# Fitting a helical minibinder to a hydrophobic sheet

How does a helix grip a sheet whose face is covered in oily side chains and whose edge offers polar backbone groups? That is the problem posed by this site on an exoribonuclease phosphorolytic domain-containing protein from Mesangiospermae.

Target sequence: MEVDRADGRNPNQLRPLACSCSILHRAHGSASWSQGDTKVLAAVYGPKAGTKKNENPEKASIEVIWKPRTGQIGKPEKEYEIILKRTLQSICILTINPNTTTSVIIQVVHDDGALLPCAINAACAALVDAGIPMKHLAVAICCCSAESGYCILDPTKLEEQVIIISFLMIIMSFCGHE

Starting minibinder, 64 residues: MTKEDFKKALEEFKKEVPSSEMAEEFFENAEISLEYQIDEMKEKGLKPEEFVKMVRLIYELVQQ

Modelled complex:
Amino acid sequence: MEVDRADGRNPNQLRPLACSCSILHRAHGSASWSQGDTKVLAAVYGPKAGTKKNENPEKASIEVIWKPRTGQIGKPEKEYEIILKRTLQSICILTINPNTTTSVIIQVVHDDGALLPCAINAACAALVDAGIPMKHLAVAICCCSAESGYCILDPTKLEEQVIIISFLMIIMSFCGHE
Amino acid sequence: MTKEDFKKALEEFKKEVPSSEMAEEFFENAEISLEYQIDEMKEKGLKPEEFVKMVRLIYELVQQ
């Protein structure tokens, strides 16, 4: 019984994945994404005209709003918003809709580890569901390293307690077979 | 440890795998992800060989 992971996974093994799209009829696009017990909802609103002072005449703006399960966002969630915004800006074709803003709302349903990759995956699925012009499809994966040099993919919340560092990798695949 | 040390280690790992379009895309994505996180990795004292261990694990997944 010398299993390194409580759920019996190999170090390179993901938890079961599930995705459902069009889960919020009032959103332009939406998705839920789960990895084991970790579940995130993403909703996309827009593109719509932004304010004159904050719009970019050359490209669309993406706004990310993180909603934790409870309470208000803190320092970690603000960092997640920055990472998400950068990621989504890199996979969308922003020049098609200048002077607009597209809002991506991230709602945490349950956090059992690997929350940021799950949120990225939900956001990407929601953008596709919304018909936002995309130059890449993206899937996020987290790898964690423990003090002993032991590495695992897709950690649970308990596994995250003993890691030194996590490495987020975003795998982008060119989606327009030009 | 410098960003170049991490890039060198990544390049050495790339030599271990068969050349392909998928492998080229994978290692391009790994380098981009490294650029975003290099400051945190250095702050945490991560060594290039430990970074490559994590990249290797992700590569094993992608190969499935």

All structures and binding effects here are computed rather than measured. Each trial is compared with the parent sequence, the best design so far. Target residues are marked as such; all others are the binder's.

## The sheet face and its edge

Problem 1. Asn29 touches target Ile171 and hydrogen-bonds to the target Met172 backbone. Met54 covers target Cys143, Cys144, Ser145, Cys151 and Phe167. Weaker or stronger: the binder with Asn29Arg+Met54Phe?

Solution. Weaker, as predicted. Phe54 adds target Ile165, but positions 29, 33 and 60 lose hydrogen bonds. Either mutation could be responsible.

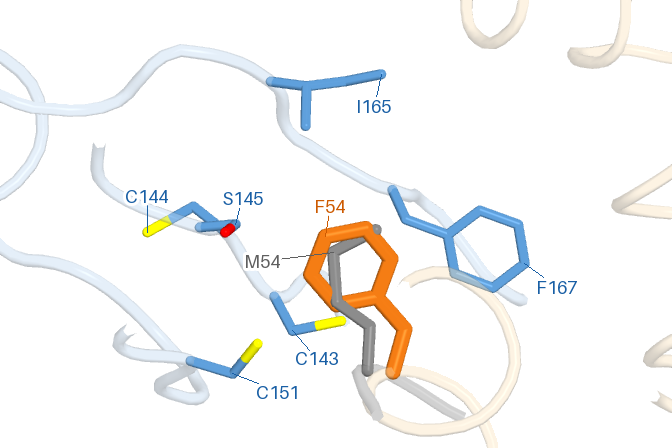
Met54Phe, with the old side chain gray, the new one orange, and target residues including Cys143 and Phe167 blue. Here and below, any dashes link polar atoms that lie close in one sampled model; the discussion ignores those that don't recur across predictions.

Problem 2. Phe26, in helix 2, rests against target Met169. How would you characterise the impact of Phe26Trp on the bound state?

Solution. The modelled bound state is destabilised. Trp26 keeps that contact, but Asn29 and Glu60 lose hydrogen bonds, perhaps because the larger ring shifts the binder.

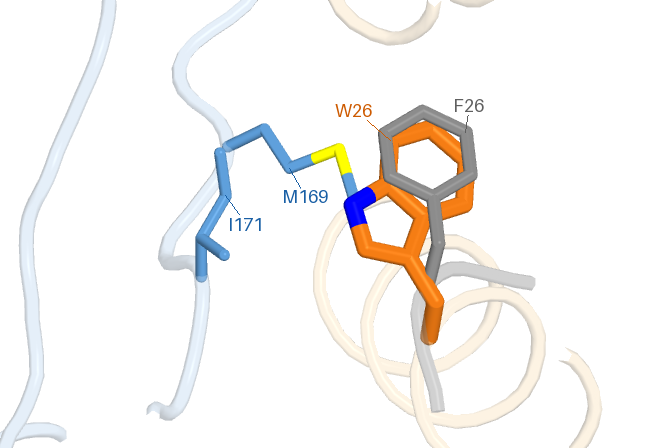
Phe26Trp beside target Met169 and Ile171.

Problem 3. At the same position, is Phe26Met predicted to improve on the parent sequence?

Solution. No, a step backward. Met26 only grazes target Met169, and Ile58 loses target Ile141 and Phe167, which may explain the cost.

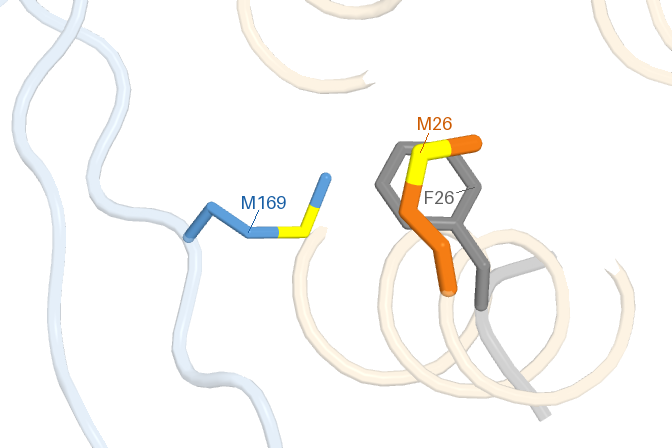
Phe26Met beside target Met169.

Problem 4. Ile58, in helix 3, nestles among target Ile141, Cys143, Phe167 and Met169. Weaker or stronger with Ile58Phe?

Solution. Predicted binding is far weaker. The ring adds target Cys142 and Leu153, but Met54, Leu57 and Leu61 each lose contact, suggesting crowding.

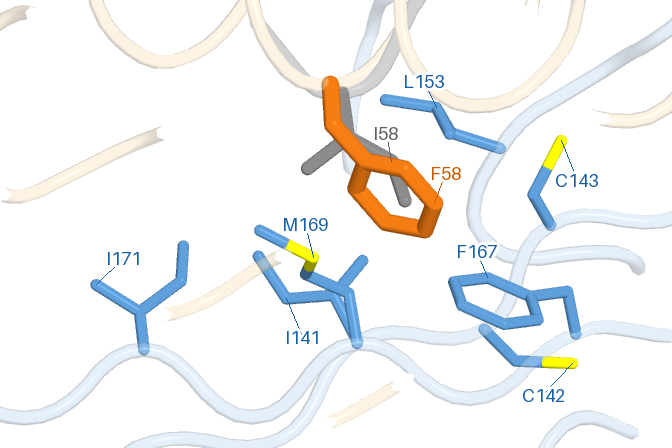
Ile58Phe among target Ile141, Cys143 and Phe167.

Problem 5. Gln37, in helix 2, touches target Phe167 and hydrogen-bonds to the target Leu168 backbone. How does Gln37Phe affect the bound state?

Solution. It is greatly destabilised in the model. Phe37 reaches target Ile83, Leu168 and Ile170, and Tyr36 bonds to target Ser90. These gains apparently cannot replace the amide's bond to the strand.

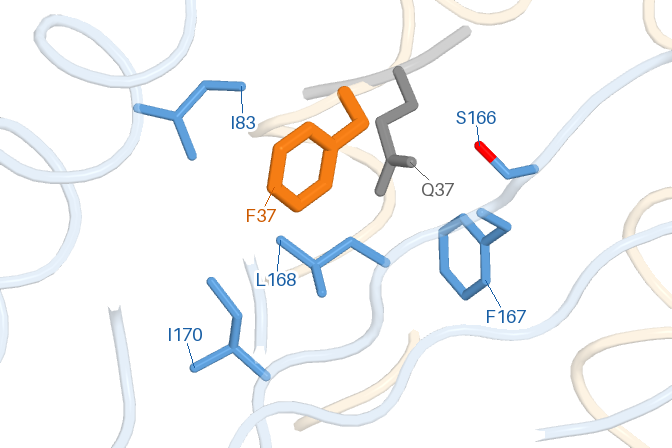
Gln37Phe near target Ile83, Leu168 and Ile170.

Problem 6. Ile58 occupies the hydrophobic patch around target Phe167. Is Ile58Glu a predicted improvement?

Solution. No, a large step backward. Glu58 retains only target Cys143 and Met169, and burying a charge without a partner is probably costly.

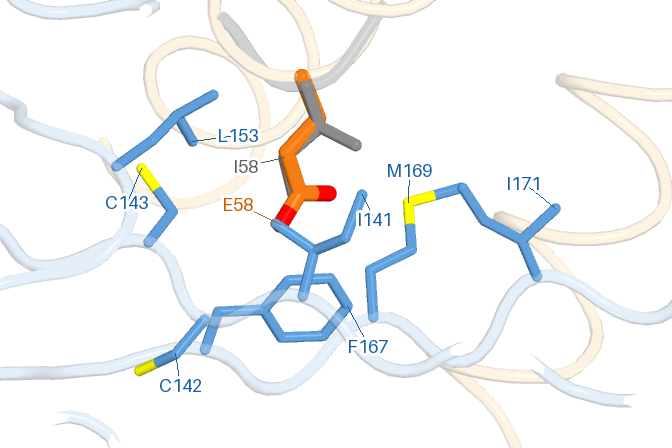
Ile58Glu among target Cys143, Phe167 and Met169.

Problem 7. Gln37 holds the target's strand edge, while Met54 covers its cysteines. Weaker or stronger with Gln37Phe+Met54Ser?

Solution. Far weaker, by prediction. The backbone bond disappears again, and little Ser54 reaches only target Cys143 and Phe167. Gln37Phe alone is already very damaging, so serine's share is unclear.

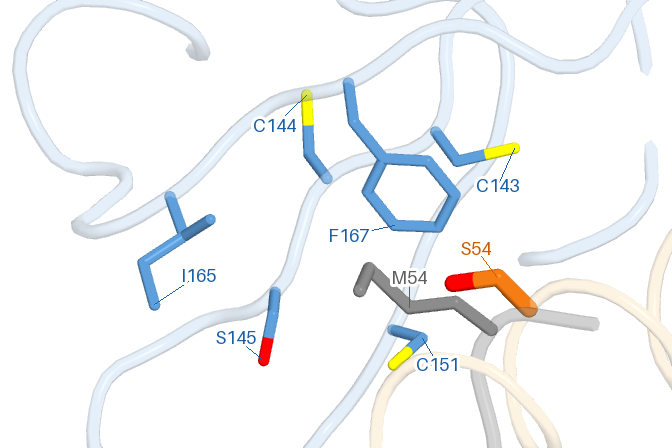
Met54Ser facing target Cys143, Cys151 and Phe167.

Problem 8. Leu46, in a loop, touches target Ile165, and Ile58 sits on the sheet face. What does Leu46Lys+Ile58Val do to the bound state?

Solution. The computed complex is greatly destabilised. Lys46 touches target Ile164 and Ile165, but Val58 keeps only target Met169. Valine may be too short, though its effect is not isolated.

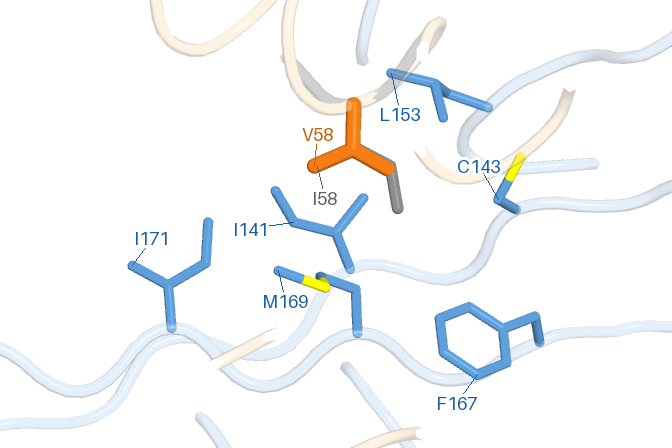
Ile58Val facing target Ile141, Phe167 and Met169.

## The rim and the central patch

Problem 9. Met41, in helix 2, lies against target Ile165 and Phe167. Glu50, in helix 3, has no steady partner. Is Met41Leu+Glu50Thr a predicted improvement?

Solution. Yes, an improvement, and both mutations join the parent sequence. Leu41 keeps target Phe167, Thr50 brushes target Ser145 and Cys151, and Met54 gains target Ile165. Repacking or removal of the charge could each help.

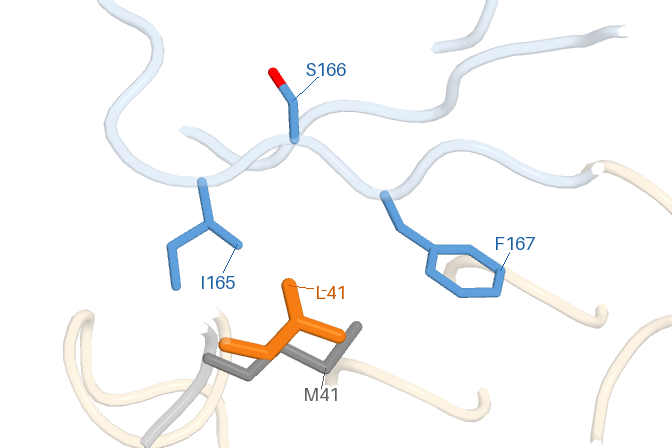
Met41Leu beside target Ile165 and Phe167.

Problem 10. Glu21 makes no steady target contact. Leu57, in helix 3, spans target Pro11, Asn12, Cys151, Ile152 and Leu153. Weaker or stronger with Glu21Gly+Leu57Arg?

Solution. Expected binding is far weaker. Arg57 bonds to the target Cys151 backbone but loses target Ile152, and Glu60 loses its bond to target Asn12. Charge may suit this niche poorly, and glycine may loosen helix 2.

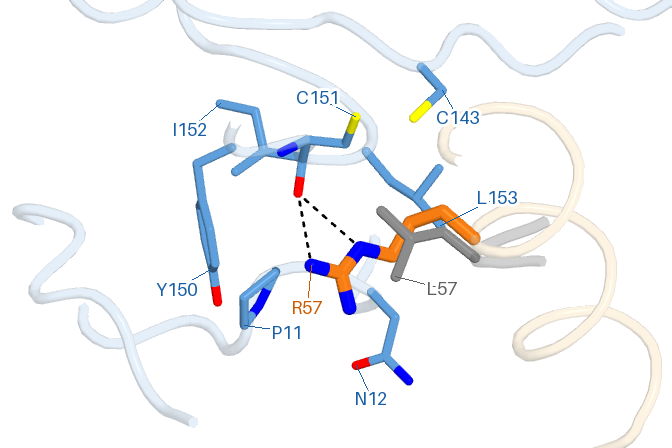
Leu57Arg among target Asn12, Cys151 and Leu153.

Problem 11. Thr50 skims target Ser145 and Cys151. How does Thr50Met affect the bound state?

Solution. It is essentially unaltered in the model, so threonine stays. Met50 reaches target Gly149, while Lys53 and Ile58 lose some packing, possibly an even trade.

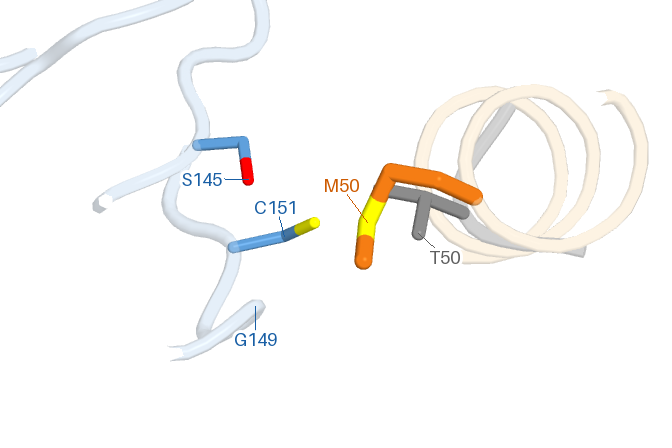
Thr50Met near target Ser145, Gly149 and Cys151.

Problem 12. Phe26 still leans on target Met169. Is Phe26Ile a predicted improvement?

Solution. No, roughly equal, and it is not kept. Ile26 only grazes that methionine, Lys53 loses a hydrogen bond, and Ile58 loses some packing. The contacts do not explain why isoleucine is tolerated.

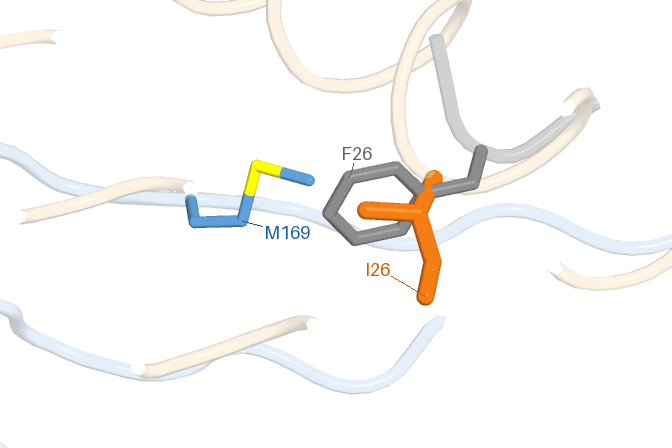
Phe26Ile beside target Met169.

Problem 13. Lys44 touches target Ile165, and Leu57 bridges the target's loop and sheet. Weaker or stronger with Lys44Leu+Leu57Met?

Solution. Weaker, by prediction. Both positions keep their partners, but Glu60 loses its bond to target Asn12 and Leu61 loses target Ile141, hinting that helix 3 shifts.

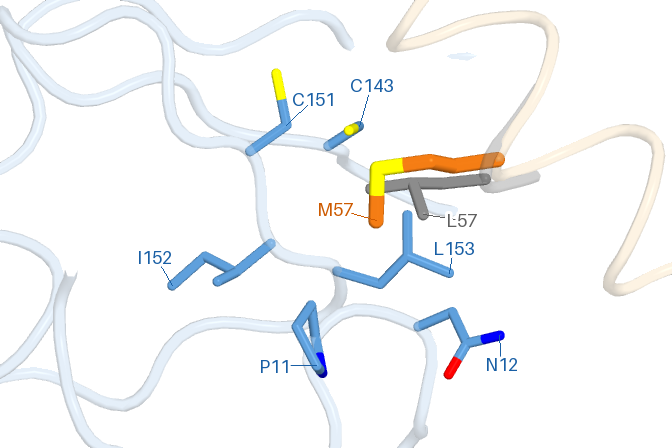
Leu57Met among target Pro11, Asn12 and Leu153.

Problem 14. Ile58 touches target Ile141, Cys143, Phe167 and Met169. How would you characterise the impact of Ile58Leu?

Solution. The predicted bound state is about unaltered, so isoleucine stays. Leu58 keeps those partners and adds target Leu153. Matching size and hydrophobicity probably allow the swap.

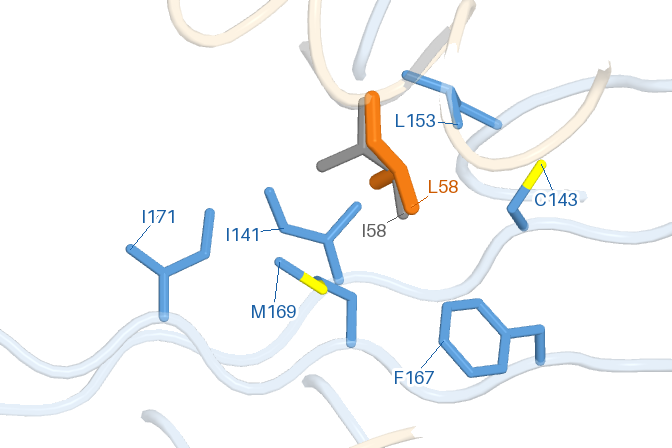
Ile58Leu among target Ile141, Leu153 and Phe167.

Problem 15. Met54 stretches from the target's cysteines to its Ile165 and Phe167. Is Met54Trp a predicted improvement?

Solution. No, a large step backward. Trp54 keeps its partners and bonds to target Ser145, but Lys53 loses its backbone bond and Ile58 loses target Ile141 and Cys143. The rigid ring probably displaces its neighbours.

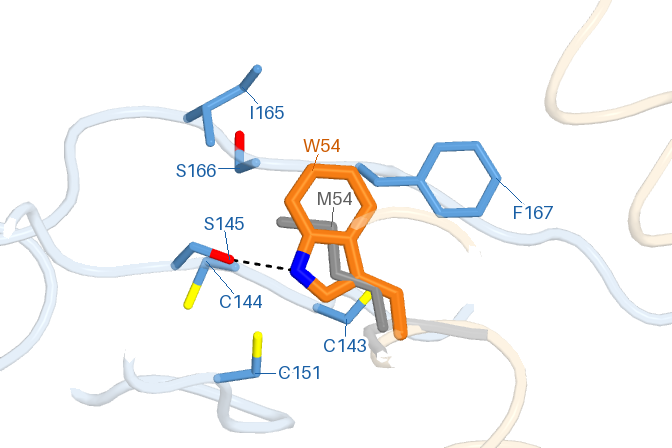
Met54Trp against target Ser145, Cys151 and Phe167.

## Where the sheet meets the target's loop

Problem 16. Leu61, near the end of helix 3, touches target Leu14, Ile141 and Leu153. Weaker or stronger with Leu61Tyr?

Solution. Predicted binding is stronger, and Tyr61 joins the parent sequence. Its partners are unchanged, but the broad ring may cover them more fully.

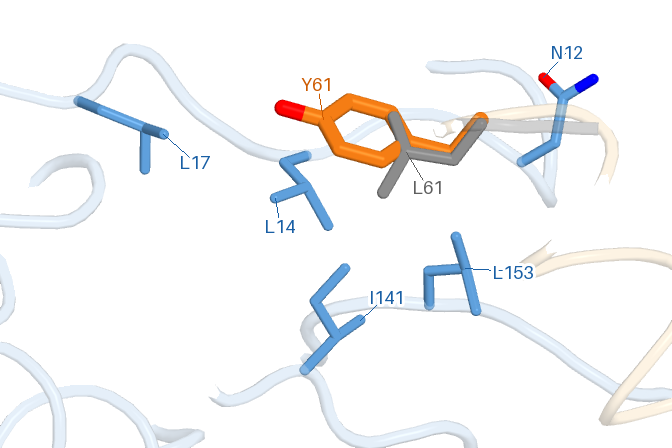
Leu61Tyr against target Leu14, Ile141 and Leu153.

Problem 17. Lys14, in helix 1, has no steady target contact. Leu57 touches target Pro11, Asn12 and the adjoining sheet. What does Lys14Arg+Leu57Met do to the bound state?

Solution. The modelled complex is destabilised. Neither position changes partners, but Met54 loses some packing and Glu60 loses its bond to target Asn12, suggesting an indirect cost.

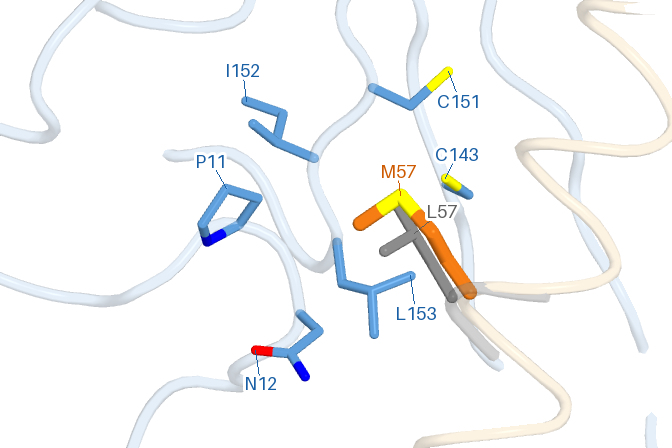
Leu57Met near target Asn12, Cys143 and Cys151.

Problem 18. With Leu57 in that same niche, is Leu57Met alone a predicted improvement?

Solution. No, a large step backward. Met57 keeps its partners, yet Glu60 leaves target Asn12 and Met54 leaves target Ile165. Leucine's branched shape may seat the helix better. The contacts do not clearly explain why the paired versions cost less.

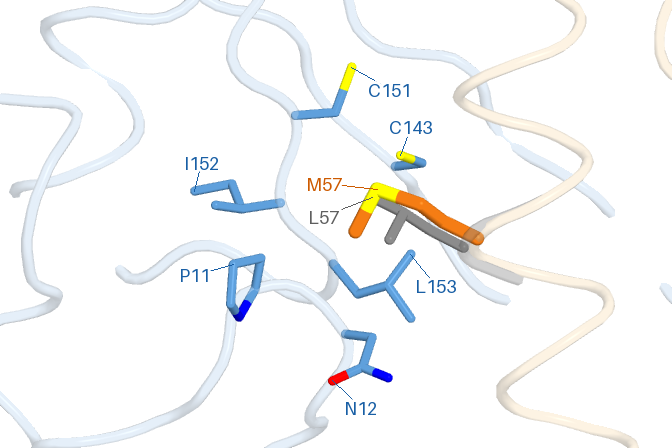
Leu57Met beside target Pro11, Asn12 and Ile152.

## The whole interface

The best design carries Met41Leu+Glu50Thr+Leu61Tyr. It is predicted to be far better than the start, with a confidently modelled interface.

Final sequence: MTKEDFKKALEEFKKEVPSSEMAEEFFENAEISLEYQIDELKEKGLKPETFVKMVRLIYEYVQQ

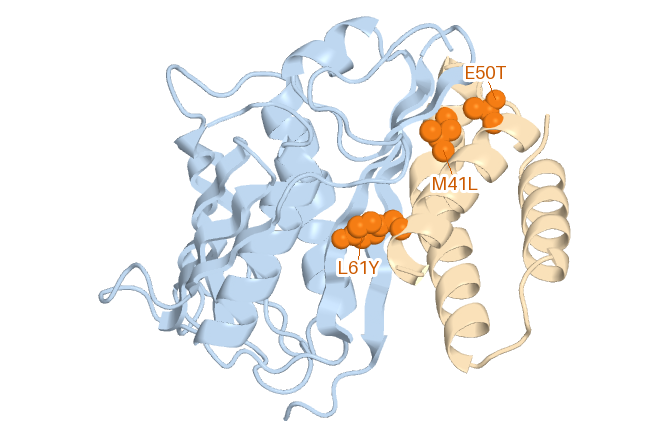
The final complex, with the target pale blue, the binder pale orange and the mutated side chains as orange spheres.

The predictions favor a closely fitted hydrophobic face on helix 3: flexible methionine at 54, leucine at 57, isoleucine or leucine at 58, and tyrosine at 61. They also favor keeping the hydrogen bonds from Asn29, Ser33 and Gln37 to the target's strand backbone, and from Glu60 to target Asn12. At the rim, Leu41 and Thr50 help as a pair, though neither keeps a steady contact in the final model. Position 50 also accepts methionine, and 26 takes phenylalanine or isoleucine.

The predictions argue against aromatic rings at 37, 54 and 58, charge at 58 and probably 57, methionine at 57, and tryptophan or methionine at 26. Smaller residues at 54 and 58 also look risky, although they appear only in paired mutations.